# Designing a minibinder for a DUF1203 domain-containing protein

The target is a DUF1203 domain-containing protein.

Target sequence: MSTIRFIAMPTTLARHYQAGGPDANGQTPESQISDGDGVPCRHCLQNVKAGDKYLILSHRPFPAPQPYAETGPIFLHADECERYGETAEMPEMFRESRDYILRGYSCQDRIVYGTGGVIKTDDILDRAEELLKRDDVAYVHMRSARNNCFQCRIELP

Starting binder sequence: QRSLDDVREVVLQFFRENAPPAGGEVDYDSPHETAASIAFYLQQRGGIRNVTPQLVLQFVKEKKENGRPDSLEAFAEALEKFLRENQ

Folding the sequences together gives this model.
Amino acid sequence: MSTIRFIAMPTTLARHYQAGGPDANGQTPESQISDGDGVPCRHCLQNVKAGDKYLILSHRPFPAPQPYAETGPIFLHADECERYGETAEMPEMFRESRDYILRGYSCQDRIVYGTGGVIKTDDILDRAEELLKRDDVAYVHMRSARNNCFQCRIELP
Amino acid sequence: QRSLDDVREVVLQFFRENAPPAGGEVDYDSPHETAASIAFYLQQRGGIRNVTPQLVLQFVKEKKENGRPDSLEAFAEALEKFLRENQ
């Protein structure tokens, strides 16, 4: 039985940003205090709790810049947190929104046209599995439906 | 380089480019993401450097609590006015 995995930001990259390393725009990540009102960390895939510090930074979830490598703001805990385990279980924080954008990408990091769409949260697992069965889809990106902010990567084992 | 007089136009372009699958609406339920997304777009695509995520967040939370503009046009106009008044 094929089991997809939700893949968070690698710890080495998270620690780079937490140490003040430059983001995708060459800028030092900004620091803010969470009020508990929807601040999803891309490393642990949990919301940053009220009173805890988070970072705002520009992130490119692709290995290299190119015209279609979407780059945009994401959040991280400012303090060290543990990386979300690569499991088939959807992170609990994603159940807080009714829908997300899924997009399929080729092994050359190009959008596979016809794979993108707004998907109900309850349908994410089934849709991601369907997309990953295609020979031309190597991975799936999950993004917020209204702001198009990168959340995580989804792959087959 | 653009001025704050261009904020309305650039914000409307943000909604045309970044949220078309969802119908181009302001996400008041994710105010931090909304503010960061708009602020970064104003900076990077609009060339408007004096706008921070924190300043836009202040605006978004105020509108969430005290009366949301009734259109993207009204939101963009109100944000432009707010940013001019808080510089």

All structures and binding effects described here are computed predictions, not measurements.

## Helix 2 and its neighbors

What happens when E33L+T34S alters adjacent positions in the binder's helix 2? Predicted affinity decreases sharply. In the starting design, our template, E33 forms a salt bridge with target R42 and hydrogen bonds with S144 and Q151, while T34 hydrogen-bonds to target N147. The variant cannot be placed reliably. Leucine can make none of glutamate's polar bonds, making it the likelier cause, though the swaps are not tested apart.

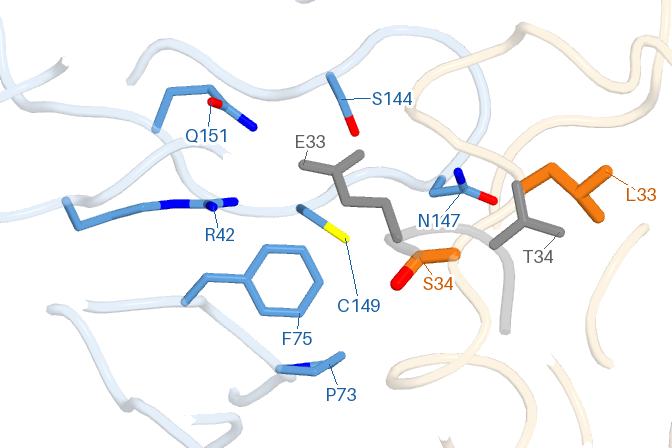
E33L+T34S is laid onto the template's pose near target R42, S144, N147 and Q151, with old side chains gray, new ones orange and target residues blue. Throughout, dashed lines are the polar contacts of just the one model drawn; only those that persist from model to model count as bonds in the text.

How does S37Q fare, one turn along the helix? It is expected to hurt. Serine rests against target N147; glutamine also reaches P73 and C149 and hydrogen-bonds to the N147 backbone. Extra contacts need not mean a better fit, and the longer side chain may crowd this spot.

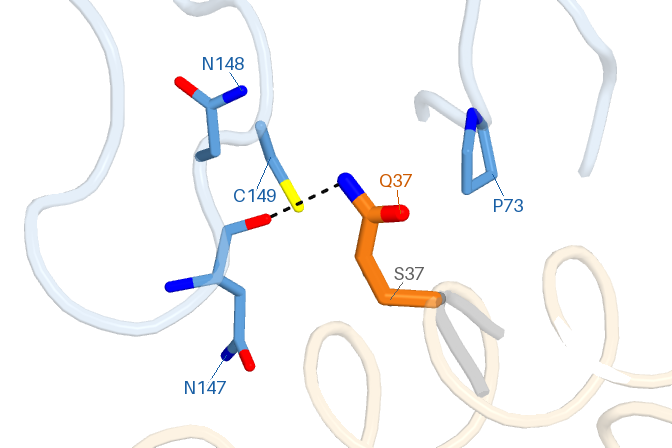
S37Q is shown with target P73, N147 and C149.

What if a loop swap accompanies it, in E25D+S37Q? Predicted binding is weaker than the template's. Binder E25 forms a salt bridge with target R146, which the shorter aspartate loses. Q37 again bonds to the target's N147 backbone, and binder Q54 gains a hydrogen bond to target Q32. Since S37Q is unfavorable alone, the cost of E25D is unclear.

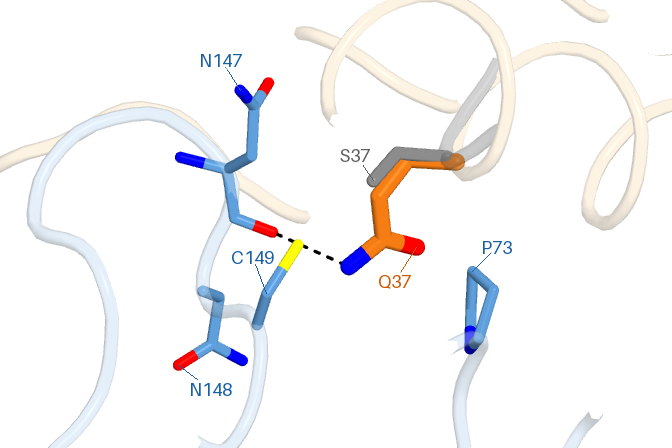
S37Q appears beside target P73, N147 and C149.

Does A36G+Q54H, in helices 2 and 3, make a difference? The variant is predicted to bind far more weakly. In the template, A36 sits against target P73 and F75, and Q54 against target Q32; after the swaps, no dependable binding arrangement emerges. Glycine removes a methyl group from a hydrophobic contact and tends to loosen helices, but histidine could share the blame.

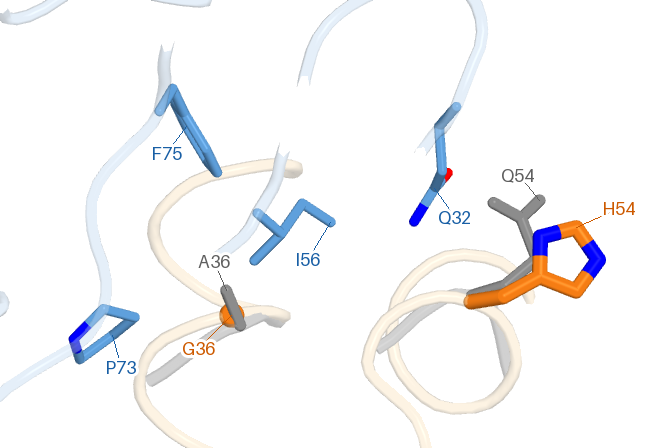
A36G+Q54H is shown with target Q32, P73 and F75.

## Across the helical face

What does N18H+T34F do in helices 1 and 2? It is predicted to be very harmful. Binder N18 only grazes the target's R146–N148 loop, while T34 hydrogen-bonds to N147 in that loop. The variant's position on the target is uncertain, so its contacts cannot explain the loss. Both swaps bring rings toward one loop, and together they may be hard to accommodate.

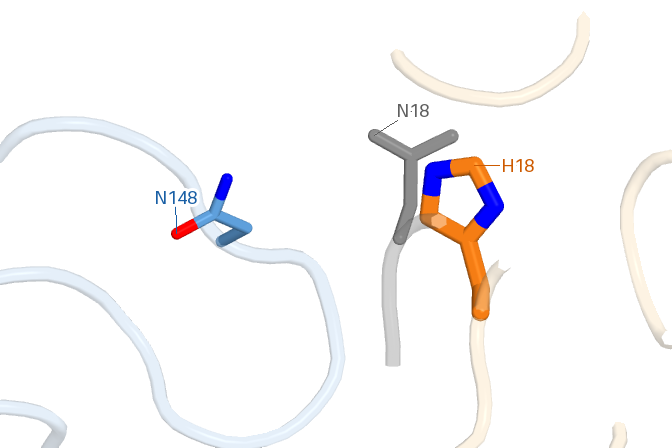
N18H is drawn next to target N148.

And A36N+Q44Y, both in helix 2? Predicted affinity falls steeply. Binder Q44 merely brushes target N25, whereas A36 nestles against target P73 and F75. The variant finds no convincing fit. Asparagine is larger and more polar than alanine and may suit these nonpolar rings poorly, although the tyrosine's part is unknown.

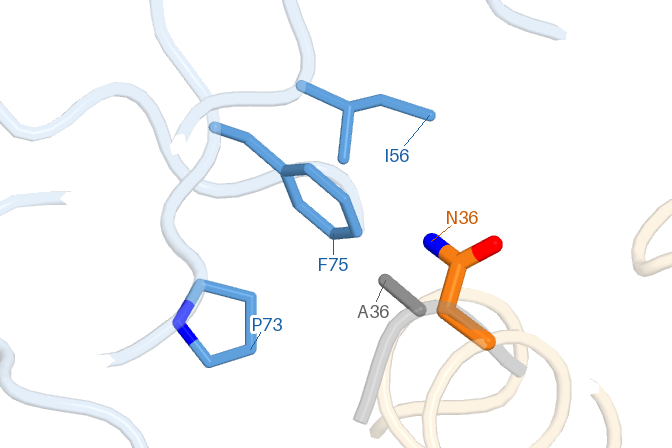
A36N is shown with target I56, P73 and F75.

How does helix 3 respond to K61P? This swap is expected to hurt badly. The template's lysine forms a salt bridge with target D35, and with proline the complex cannot be modelled with confidence. Proline removes the positive charge and lacks the backbone NH that a helix needs, so the penalty could come from the lost bridge, a distorted helix, or both.

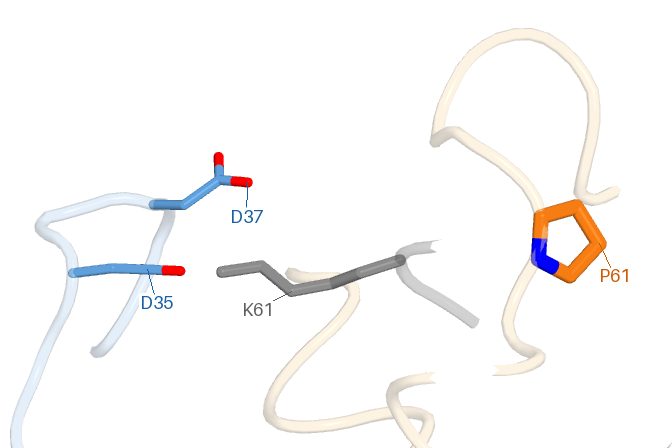
K61P is laid onto the template's pose beside target D35 and D37.

What about D29H+P31E, where the loop enters helix 2? Predicted binding is much weaker. Binder P31 lies against target D37, which binder D29 scarcely reaches, and the variant has no well-defined placement. Glutamate might be repelled by that aspartate, and losing proline might loosen the start of the helix. Neither swap is isolated.

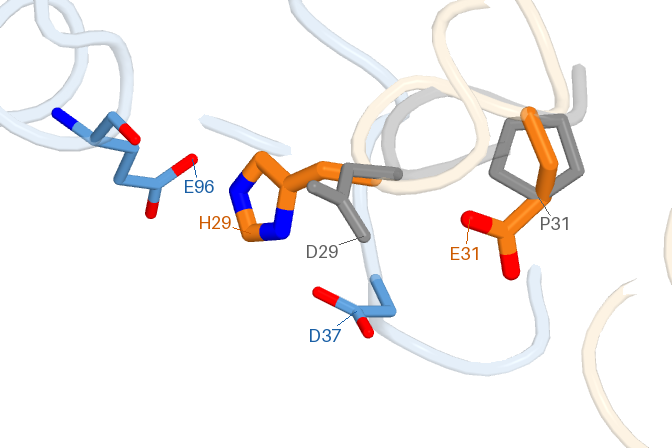
D29H+P31E is shown with target D37 and E96.

## The long loop and nearby helices

What does P21M do in the loop after helix 1? Predicted affinity increases. Proline contacts target V118, while methionine lies against the neighboring G117. Glycine has no side chain to cover the strand's backbone, so a long, flexible, nonpolar residue plausibly settles there well. P21M joins the template.

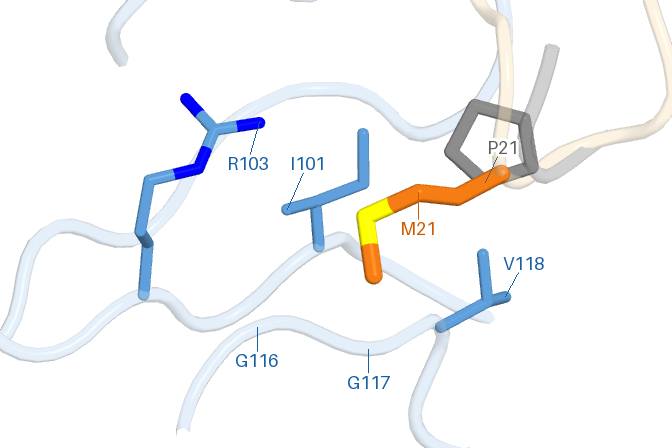
P21M is drawn with target I101, G116, G117 and V118.

How does E33R+K61I, in helices 2 and 3, compare with this template? It is predicted to bind far more weakly. Binder E33 bonds to target R42, S144, N147 and Q151, and binder K61 pairs with target D35. No credible complex is found for the variant. Arginine would bring a positive charge toward R42, and isoleucine cannot form a salt bridge, so either could be responsible.

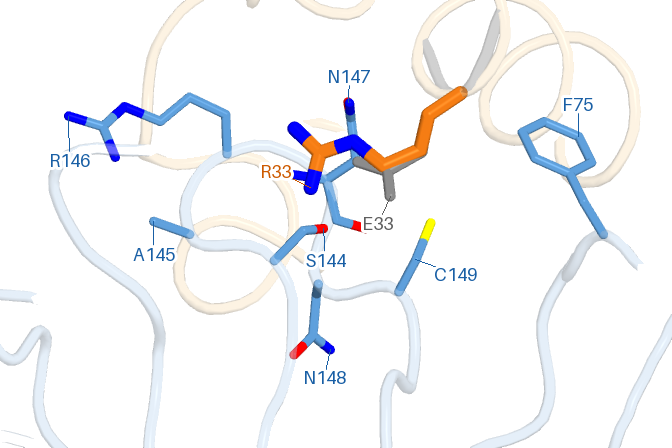
E33R is laid onto the template's pose near target F75, S144, N147 and C149.

What comes of T34F+Q54K in the same helices? The pair is predicted to be harmless but no help, so the template stays. F34 gives up threonine's hydrogen bond to target N147 and hardly touches it. K54 keeps glutamine's contact with target Q32 and bonds to the S31 backbone. Elsewhere, binder D27 gains a hydrogen bond to N147 as E33 loses one, and E25 loses its bridge to target R146. Gains and losses may cancel, and phenylalanine at 34 is evidently tolerable in some settings.

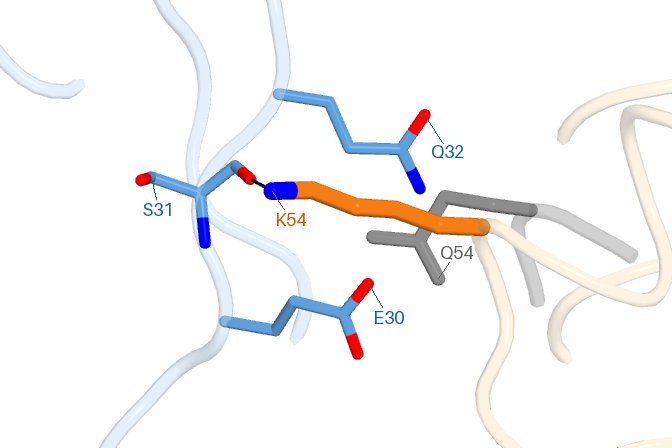
Q54K is shown with target E30, S31 and Q32.

Where does N18H+A22G, in helix 1 and the loop, lead? Predicted binding is stronger, and both swaps enter the template. H18 presses against target N147 and N148, which asparagine only skimmed. G22 trades alanine's contact with target R146 for a backbone hydrogen bond to it. The ring may fill a gap while glycine lets the loop adjust, but the credit cannot be divided. Histidine's success here suggests that the loss with N18H+T34F depended on the combination or its setting.

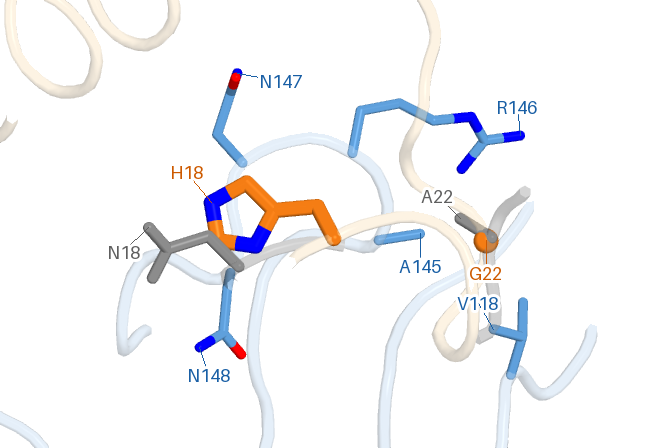
N18H+A22G appears with target R146, N147 and N148.

## Helix 1 and the approach to helix 2

What follows from F14Y+H32K, in helices 1 and 2? The pair is expected to help and is carried forward. F14 hardly reaches target N147, but tyrosine's added hydroxyl allows a hydrogen bond. H32 hydrogen-bonds to target D35 and Y54; K32 instead forms a salt bridge with D35 and bonds to the D37 backbone, still lying against V39 and F75. Lysine seems well matched, with a charged tip for the acidic loop and a nonpolar stem for its neighbors. The pair comes out ahead despite losing binder P31's contact with target D37 and the bridges from binder E25 and E33 to target R146 and R42.

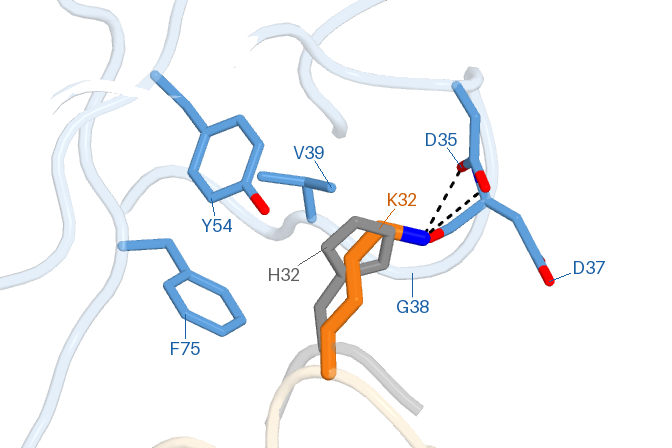
H32K is shown with target D35, D37, V39, Y54 and F75.

Does A19S+E62Q, in helices 1 and 3, matter? Predicted affinity decreases. Neither position holds a lasting contact with the target, before or after. Yet binder H18 loses a hydrogen bond to the target's N147 backbone, and M21 loses contact with target I101 and G116, although E25 regains its bridge to R146. Serine favors helices less than alanine and might shift helix 1 and its loop, but E62Q may also contribute.

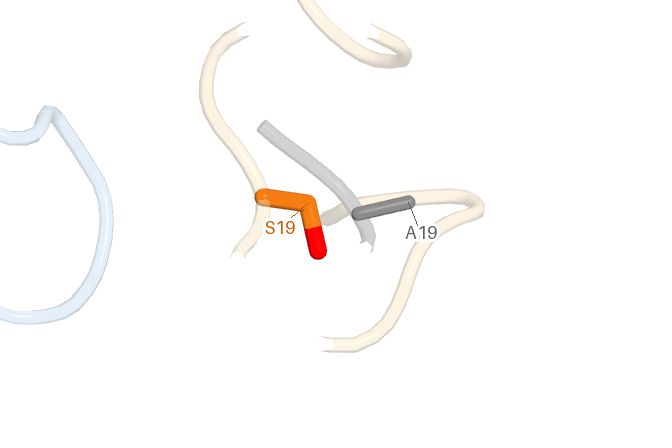
A19S is shown with no target residue close enough to draw.

What about G22A+S30H, both in the loop? Predicted binding is about the same, and the template is kept. In this template G22 only grazes target V118, A145 and R146, and alanine makes no stable contact. H30 hydrogen-bonds to target S97, whereas serine had no regular partner. Binder E25 also bridges to target R146, and S37 reaches target P73. These additions bring no net gain, and glycine at 22 appears not to be essential.

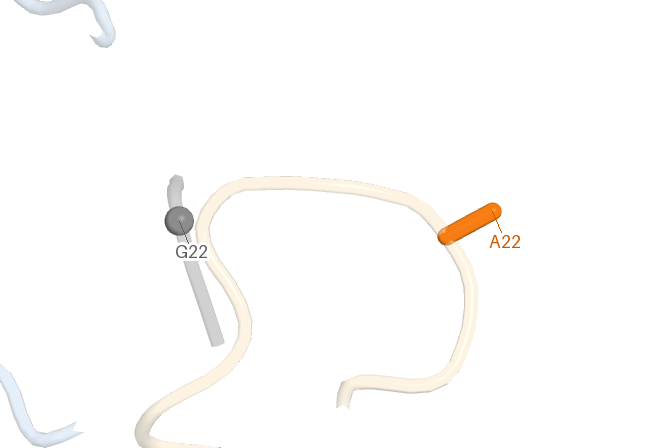
G22A is shown with the old binder laid onto the new pose and no target residue near enough to draw.

How does R16E+A19S fare within helix 1? The variant is predicted to bind more weakly. Neither the old nor the new residues engage the target consistently, but binder M21 loses contact with target G117. Both trials containing A19S disturb M21, which suggests an indirect effect of serine, though it is never tested alone.

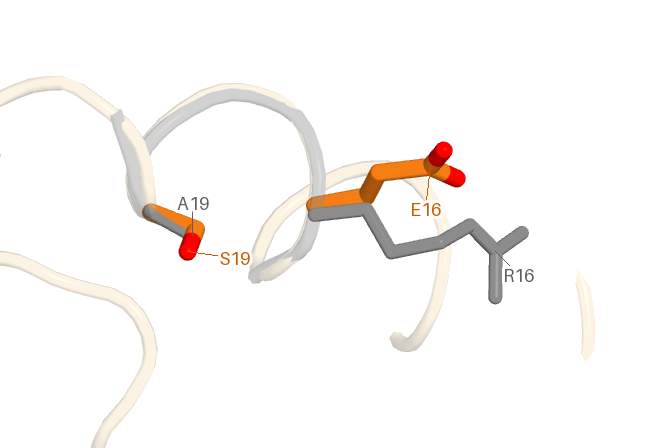
R16E+A19S is shown with no target residue within drawing range.

## The interface as a whole

The best design carries F14Y+N18H+P21M+A22G+H32K. It is predicted to bind far more tightly than the starting design, with a confidently modelled interface.

Final binder sequence: QRSLDDVREVVLQYFREHAPMGGGEVDYDSPKETAASIAFYLQQRGGIRNVTPQLVLQFVKEKKENGRPDSLEAFAEALEKFLRENQ

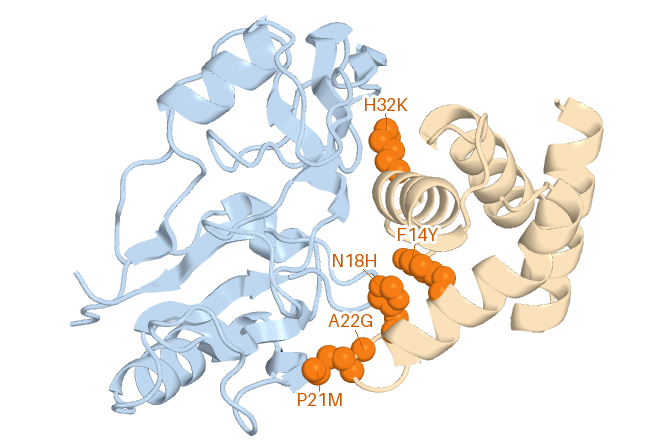
The final complex shows the target in pale blue, the binder in pale orange and the side chains that differ from the start as orange spheres.

The predictions favor surrounding target N147 with hydrogen-bonding partners: binder Y14, H18, E33 and T34, although T34 appears replaceable. Glutamate at 33 also bonds to target S144. The target's acidic D35 suits lysines at binder positions 32 and 61, and its I101, G116 and G117 patch suits a flexible, nonpolar methionine at 21.

Near target P73, the predictions favor small residues at binder positions 36 and 37, alanine and serine. Binder F40 covers target I56, L57, S58 and P73, and P53 meets target E30 and I56, though neither is varied. Binder position 54 accepts a long polar side chain beside target Q32.

The clearest swaps to avoid are glutamine at 37 and proline at 61, each predicted to be harmful alone. Paired swaps also argue, less directly, against leucine or arginine at 33, glycine or asparagine at 36, glutamate at 31 and serine at 19.